# A nanobody interface on an RCK C-terminal domain: residue swaps and their predicted effects

## The helix arginine and its surroundings

The most distinctive feature of this site was an arginine on a target helix, around which five residues of the starting nanobody gathered. The target was an RCK C-terminal domain-containing protein from Actinomycetota; domains of this family are best known from regulators of potassium transport. Structures and changes in binding alike were predicted, not measured. Residues are numbered sequentially along each chain as shown.

Target: MDVSEVLLPGVGLRYEFTNHEGHLIGVVARRTGDFEVVVYGDDDSDEAWPVFRLNEEEAETLAQILGAPRIAERFADLTREVPGLESGRVELPAGSVYADRPLGHTRARTRTGASVVAIVRGEEVIASPGPQEVLRAGDVLVVIGTDRGITDVVRLLRG

Starting nanobody: EVQLLESGGGLVQPGGSLRLSCAASGRISNIRAMAWFRQAPGKERELVSEISKRGNLIYADSVKGRFTISRDNSKNTLYLQMNSLKPEDTAVYYCNAILLRGGILREYWGQGTLVTVSS

That arginine was the target's Arg155. The nanobody's Glu50 (CDR2) formed a salt bridge with it and with the target's Arg148, Asn96 (CDR3) hydrogen-bonded to it, and Phe37 (framework), Ile98 and Glu107 (both CDR3) packed against it. Nearby, the nanobody's Leu105 packed on the target's Val154. Acidic target residues, Glu86 on a strand and Asp147 on the helix, faced basic side chains in CDR1 and CDR2. The target's strand residues Arg89 and Glu91 met the later part of CDR3.

## CDR1 beside Asp147 and Thr151

The first variant carried arginine 32 to histidine, in CDR1. Its binding was predicted to surpass that of the baseline, and it became the new baseline. Arg32 had formed salt bridges with the target's Glu86 and Asp147 and packed on Ile150. The side chain of His32 instead hydrogen-bonded to the backbone of Asp147 and to Thr151, which it also packed against. The nanobody's Arg54 gained a salt bridge with Asp147. The smaller histidine may have suited the polar Thr151 while Arg54 still met the acidic charge.

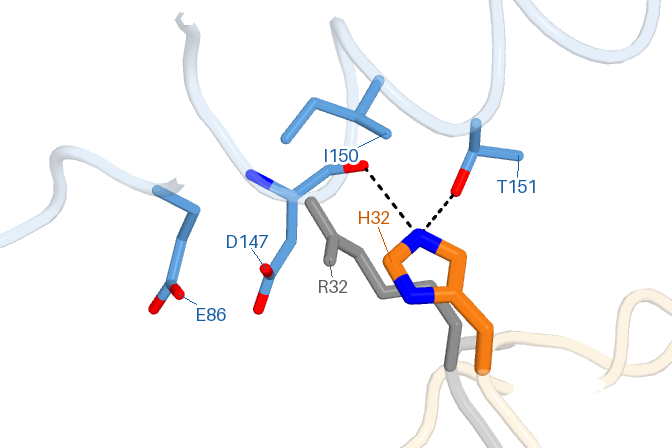
Arginine 32 to histidine, with the old side chain in gray, the new one in orange and the target's Glu86, Asp147, Ile150 and Thr151 in blue. These views use one predicted model apiece and draw its polar contacts as dashes; the text follows the consensus of the predictions, so the two can differ.

The next swap was alanine 33 to threonine, beside His32. Against the target, this form was predicted to perform on a par with the baseline, which stayed as it was. Ala33 had made only marginal contact with the target's Thr151 and Arg155. Thr33 hydrogen-bonded to Thr151 and packed on it, and the nanobody's Glu107 gained packing on the target's Arg158, but His32 lost its packing on Thr151. The gains and the loss may have offset each other.

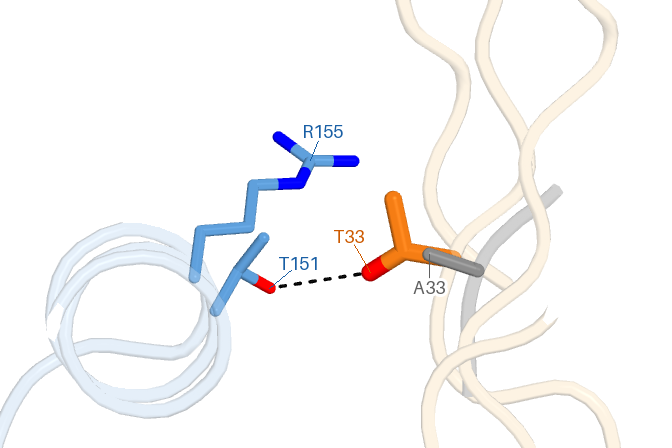
Alanine 33 to threonine, with the target's Thr151 and Arg155.

## CDR3 and CDR2 along the Arg155 helix

Two CDR3 swaps came together: asparagine 96 to arginine and isoleucine 98 to arginine. Benchmarked against the baseline, this variant was predicted to rank far lower for binding, and it was not carried forward. Asn96 had hydrogen-bonded to the target's Arg155, while Ile98 had packed on Thr151, Val154 and Arg155. The model could not place the variant reliably, so no new contacts can be read. Two added positive charges near Arg155 probably caused repulsion, though the swaps cannot be judged separately.

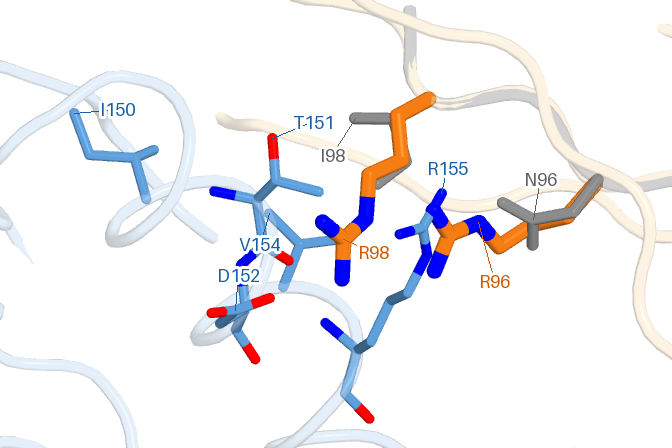
Asparagine 96 to arginine and isoleucine 98 to arginine, laid onto the earlier design's pose, with the target's Ile150, Thr151, Asp152, Val154 and Arg155.

Further along CDR3, glycine 102 was changed to serine. Binding by this variant was predicted to resemble that of the baseline, which was kept. Gly102 had only brushed the target's Glu21, Gly22, His23 and Asp42, and Ser102 held no steady contact. With so little contact at stake, a small polar side chain may simply have been tolerated.

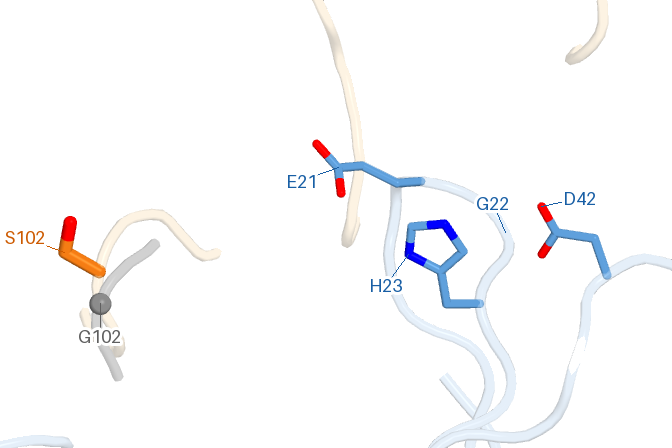
Glycine 102 to serine, with the target's Glu21, Gly22, His23 and Asp42.

The following variant paired isoleucine 58 to tryptophan, in CDR2, with isoleucine 98 to alanine, in CDR3. Against the target, it was predicted to perform far worse than the baseline, which remained in place. Ile58 had packed on the target's Arg148, and Ile98 on Thr151, Val154 and Arg155. The variant's pose was too uncertain to show what replaced those contacts. Alanine offers less nonpolar surface than isoleucine, which may have weakened the packing, but the bulky Trp58 could equally have contributed.

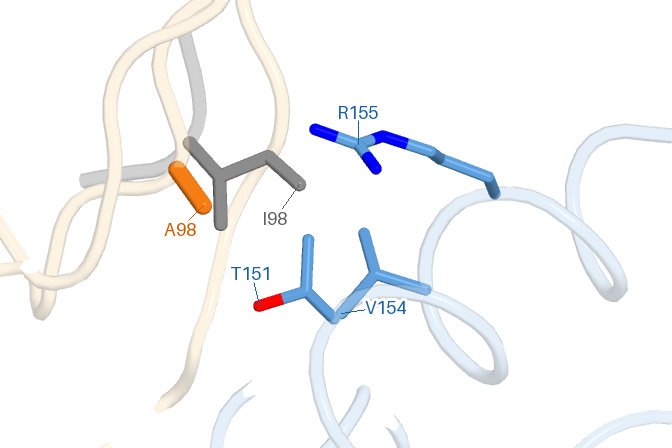
Isoleucine 98 to alanine, with the target's Thr151, Val154 and Arg155.

A single CDR2 swap followed, glutamate 50 to arginine. Benchmarked against the baseline, it was predicted to rank far lower for binding and was set aside. Glu50 had formed salt bridges with the target's Arg148 and Arg155. No reliable pose was obtained for Arg50, but reversing the charge opposite two arginines would be expected to replace attraction with repulsion, and here no other swap clouds the reading.

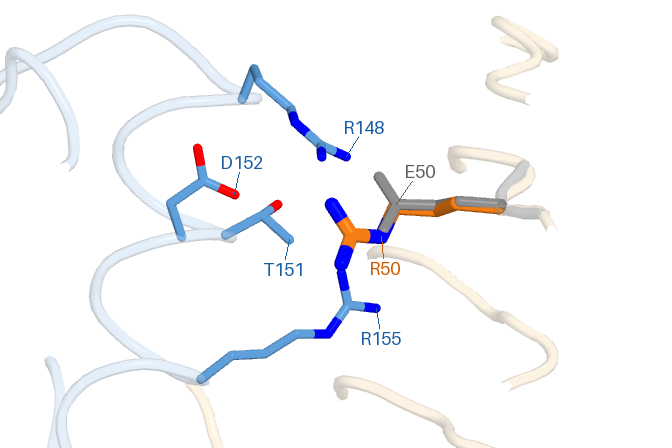
Glutamate 50 to arginine, laid onto the earlier design's pose, with the target's Arg148, Thr151, Asp152 and Arg155.

## The outer loops

Four swaps were then combined: arginine 27 to glutamine (CDR1), isoleucine 58 to proline (CDR2), and leucine 100 to methionine and glycine 102 to proline (both CDR3). Binding by this variant was predicted to trail that of the baseline, which was retained. Arg27 had formed salt bridges with the target's Glu16 and Asp46 and packed on Leu24 and Tyr40, despite lying close to the like-charged Arg14. Ile58 had packed on Arg148, Leu100 on Gly22, and Gly102 had touched its neighbors lightly. The pose shifted, and none of the four new residues kept a steady target contact. Losing a charged side chain and nonpolar packing may explain the drop, but the blame cannot be divided.

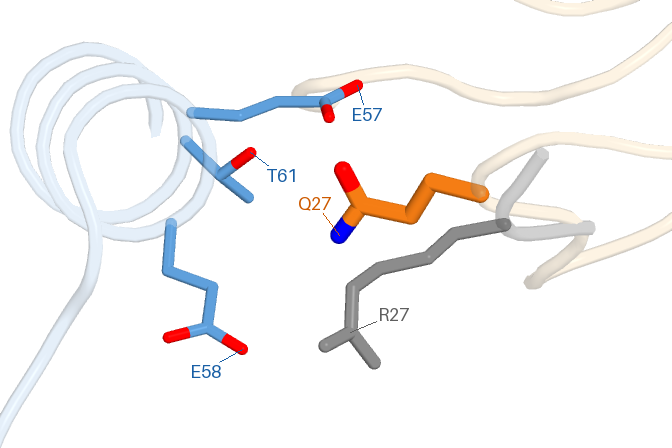
Arginine 27 to glutamine, with the old binder laid onto the new pose and the target's Glu57, Glu58 and Thr61.

Next, serine 29 to leucine (CDR1) was joined with arginine 101 to asparagine (CDR3). Against the target, this form was predicted to perform on a par with the baseline, which did not change. Ser29 had hydrogen-bonded to the target's Thr18 and Arg101 had formed a salt bridge with Asp44. The pose shifted and neither new side chain made a steady contact. Those outer contacts may therefore have counted for little.

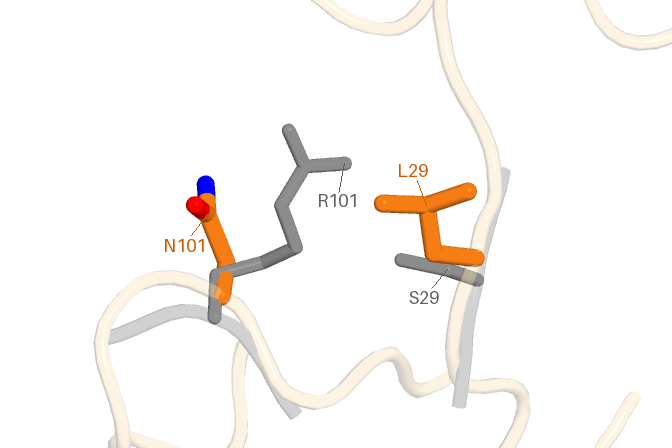
Serine 29 to leucine and arginine 101 to asparagine, with the old binder laid onto the new pose and no target residue close enough to be drawn.

## CDR2 at the acidic pair, CDR3 at the strands

Another variant joined three CDR2 swaps, serine 52 to asparagine, lysine 53 to arginine and arginine 54 to tyrosine, with isoleucine 104 to valine in CDR3. Benchmarked against the baseline, it was predicted to rank higher for binding, and all four swaps were carried forward. Ser52 had lacked a steady contact; Asn52 hydrogen-bonded to the target's Asp147. Lys53 had formed a salt bridge with Asp147, whereas Arg53 bridged both Glu86 and Asp147. Arg54 had bridged the same two acids; Tyr54 hydrogen-bonded to Glu86 and packed on both. Ile104 had packed on Glu91, and Val104 packed on Val90, Glu91 and Val140. The pose shifted, and His32 lost its packing on Thr151. The combined polar and packing contacts may have favored the variant, with no single swap earning the credit.

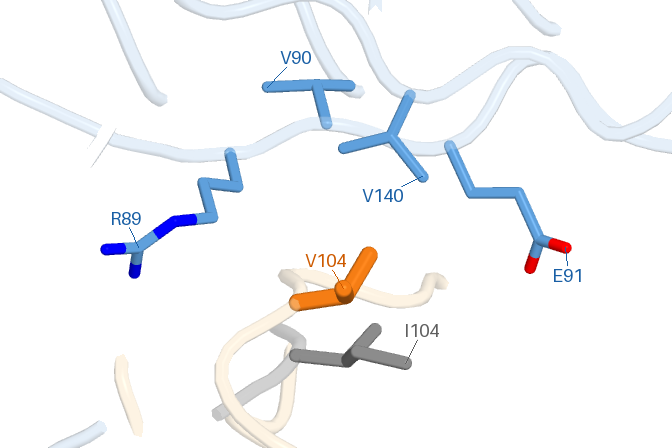
Isoleucine 104 to valine, with the target's Arg89, Val90, Glu91 and Val140.

Arginine 101 was then changed to leucine. Binding by this variant was predicted to resemble that of the baseline, which stood. In the new baseline's pose Arg101 no longer held a steady target contact, and Leu101 made none either. The lack of contact on both sides fits a neutral result.

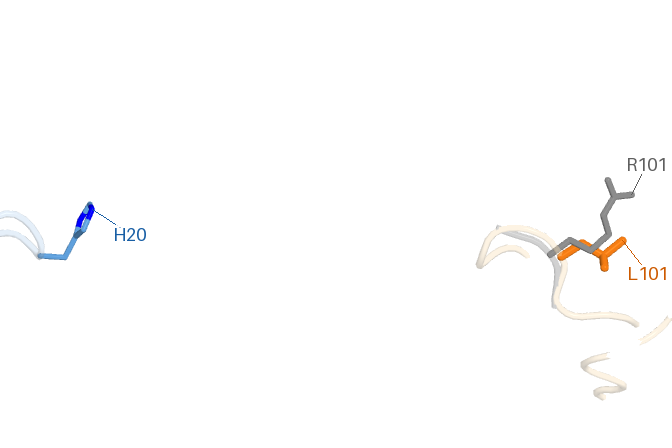
Arginine 101 to leucine, with the target's His20.

At the edge of CDR1, serine 29 was changed to aspartate. Against the target, this form was predicted to perform on a par with the baseline, again left unchanged. Neither Ser29 nor Asp29 made a steady contact in this pose, so the added negative charge probably had little to act on.

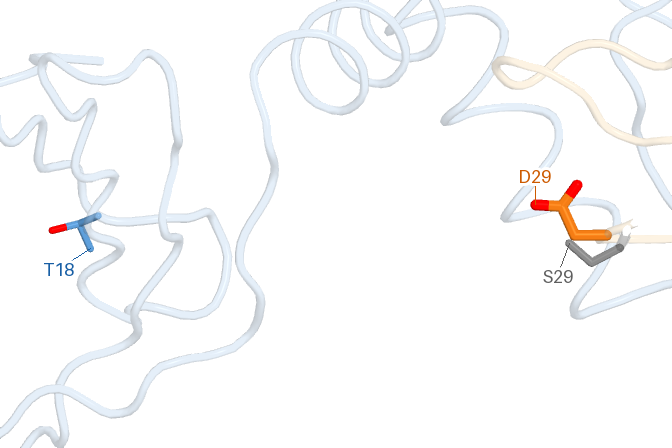
Serine 29 to aspartate, with the target's Thr18.

Two recently introduced residues were changed together: asparagine 52 to arginine and valine 104 to phenylalanine. Benchmarked against the baseline, the variant was predicted to rank far lower for binding and was dropped. Asn52 had hydrogen-bonded to the target's Asp147, and Val104 had packed on Val90, Glu91 and Val140. The model gave no dependable pose. Phenylalanine may have been too large for the space valine filled, but this remains unproven because Arg52 was present too.

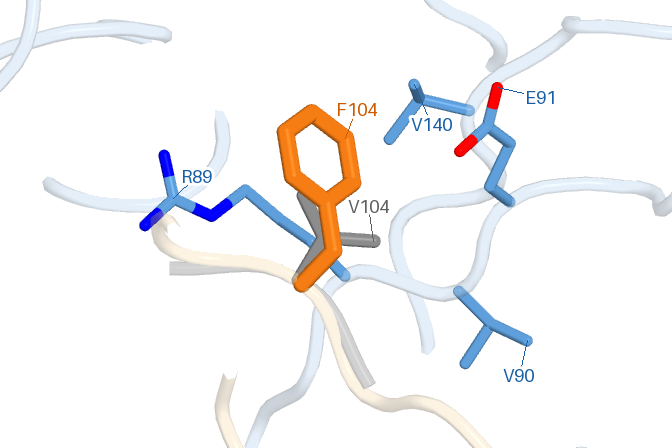
Valine 104 to phenylalanine, with the target's Arg89, Val90, Glu91 and Val140.

## Loop tips and the base of CDR3

Serine 29 to aspartate returned, now with leucine 100 to glutamate in CDR3. Binding by this variant was predicted to surpass that of the baseline, and both swaps entered the new baseline. Leu100 had made slight contact with the target's Asp2; Glu100 made no steady contact, nor did Asp29, and Val104 lost its packing on Val90. The contacts do not explain the gain. Since the aspartate alone had been neutral, the benefit may depend on Glu100 or on the pair.

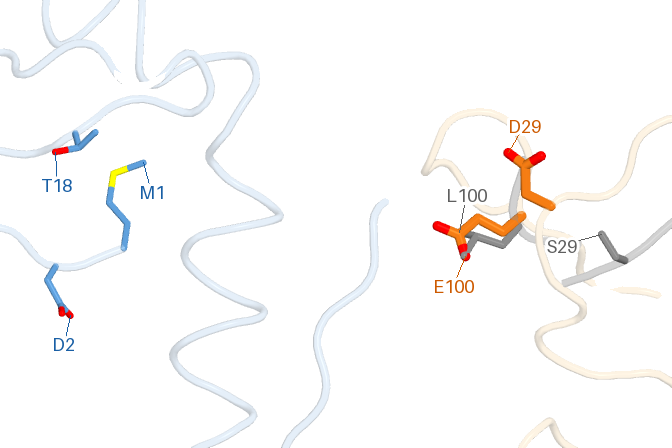
Serine 29 to aspartate and leucine 100 to glutamate, with the target's Met1, Asp2 and Thr18.

Near the end of CDR3, glutamate 107 was changed to tryptophan. Against the target, this form was predicted to perform far worse than the baseline, which was kept. Glu107 had packed on the target's Arg155 and formed a salt bridge with it. Trp107 packed on Val154, Arg158 and Gly159 instead. The new packing apparently did not compensate for losing a negative charge beside the arginine.

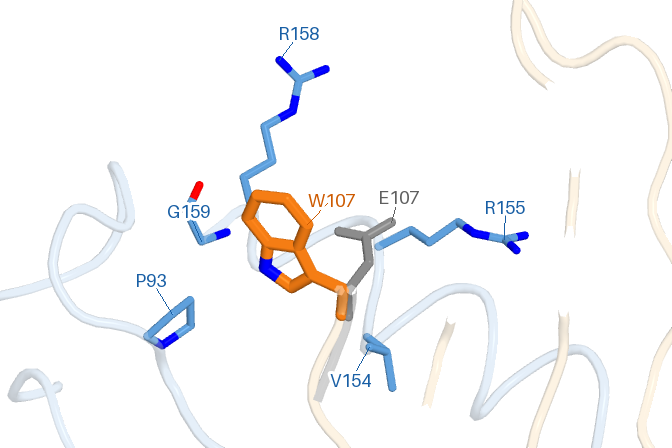
Glutamate 107 to tryptophan, with the target's Pro93, Val154, Arg155, Arg158 and Gly159.

In CDR2, arginine 53 was changed back to lysine. Benchmarked against the baseline, the variant was predicted to rank equally for binding, and the baseline held. Arg53 had bridged the target's Glu86 and Asp147; Lys53 kept only the bridge to Glu86. Retaining a positive charge near the acidic pair may have been enough.

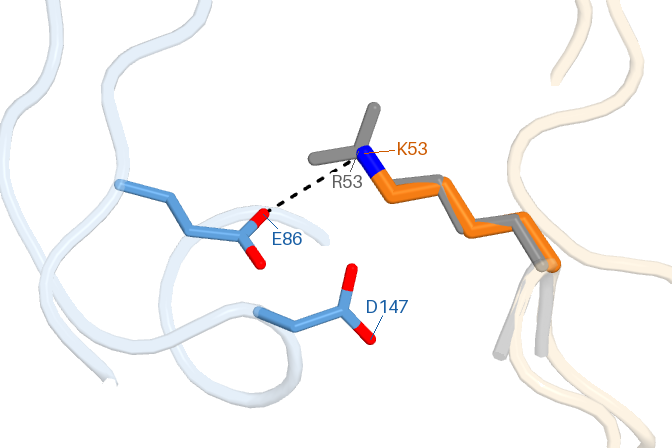
Arginine 53 to lysine, with the target's Glu86 and Asp147.

Leucine 105 to aspartate was combined with glutamate 107 to methionine, both in CDR3. Binding by this variant was predicted to trail far behind that of the baseline, and neither swap was adopted. Leu105 had packed on the target's Val154, with backbone-to-backbone hydrogen bonds to Arg89 and Glu91. Asp105 kept only the backbone bond to Arg89. Met107 packed on Arg155 and Arg158 but lost the salt bridge. Loss of nonpolar packing and of a negative charge probably both hurt, though their shares are unknown.

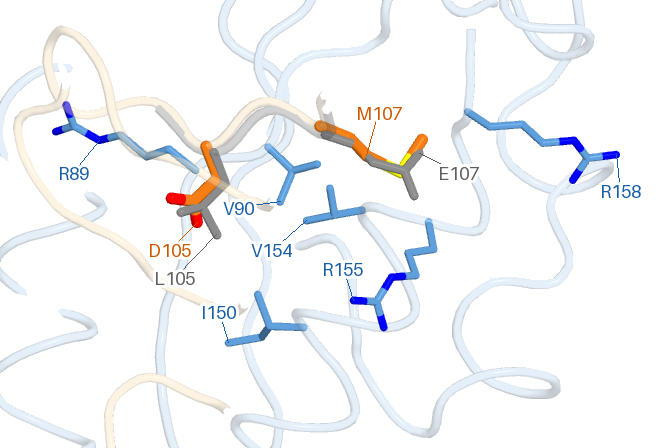
Leucine 105 to aspartate and glutamate 107 to methionine, with the target's Arg89, Val90, Ile150, Val154, Arg155 and Arg158.

## The final design

The best design overall was the variant that added Asp29 and Glu100. It also carried His32, Asn52, Arg53, Tyr54 and Val104, and its binding was predicted to be far better than that of the starting nanobody.

Final nanobody: EVQLLESGGGLVQPGGSLRLSCAASGRIDNIHAMAWFRQAPGKERELVSEINRYGNLIYADSVKGRFTISRDNSKNTLYLQMNSLKPEDTAVYYCNAILERGGVLREYWGQGTLVTVSS

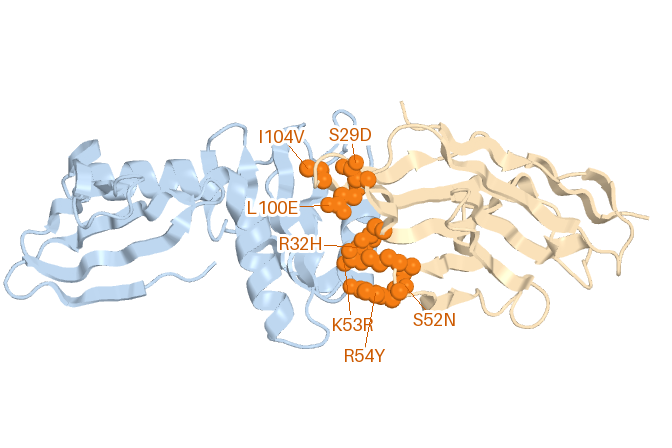
The whole final complex, with the target in pale blue, the nanobody in pale orange and the side chains that differ from the start as orange spheres.

## What this target wants from a binder

The predictions favored negative charge facing the target's Arg148 and Arg155. Glutamate at nanobody position 50 is the clearest case, since reversing its charge alone was predicted to be highly damaging. Glutamate at 107 also looked important: tryptophan failed alone, and methionine failed alongside a second swap.

Around those charges, the predictions favored nonpolar side chains at 98 and 105, packing on the helix near Val154, and asparagine at 96. Arginine or alanine at 98, arginine at 96 and aspartate at 105 are best avoided, although each was tested only in combination. Isoleucine at 58 is a sensible choice for packing on Arg148, with the same reservation about tryptophan and proline.

Facing Glu86 and Asp147, the favored CDR2 set was asparagine 52, a basic residue at 53 and tyrosine 54. Arginine and lysine at 53 were predicted to be equivalent; the other two were never isolated. Histidine at 32 was favored over arginine in a direct comparison, and 33 accepted alanine or threonine. Against the strands, valine at 104 belonged to an improved combination, while phenylalanine there carried a risk that was not isolated.

The outer positions 29 and 101 tolerated varied side chains, and 102 accepted serine. Glutamate at 100 was worth keeping with aspartate 29, though the contacts give no reason. Overall, the predictions favored matching the charges and nonpolar packing at the helix before adjusting the outer loops.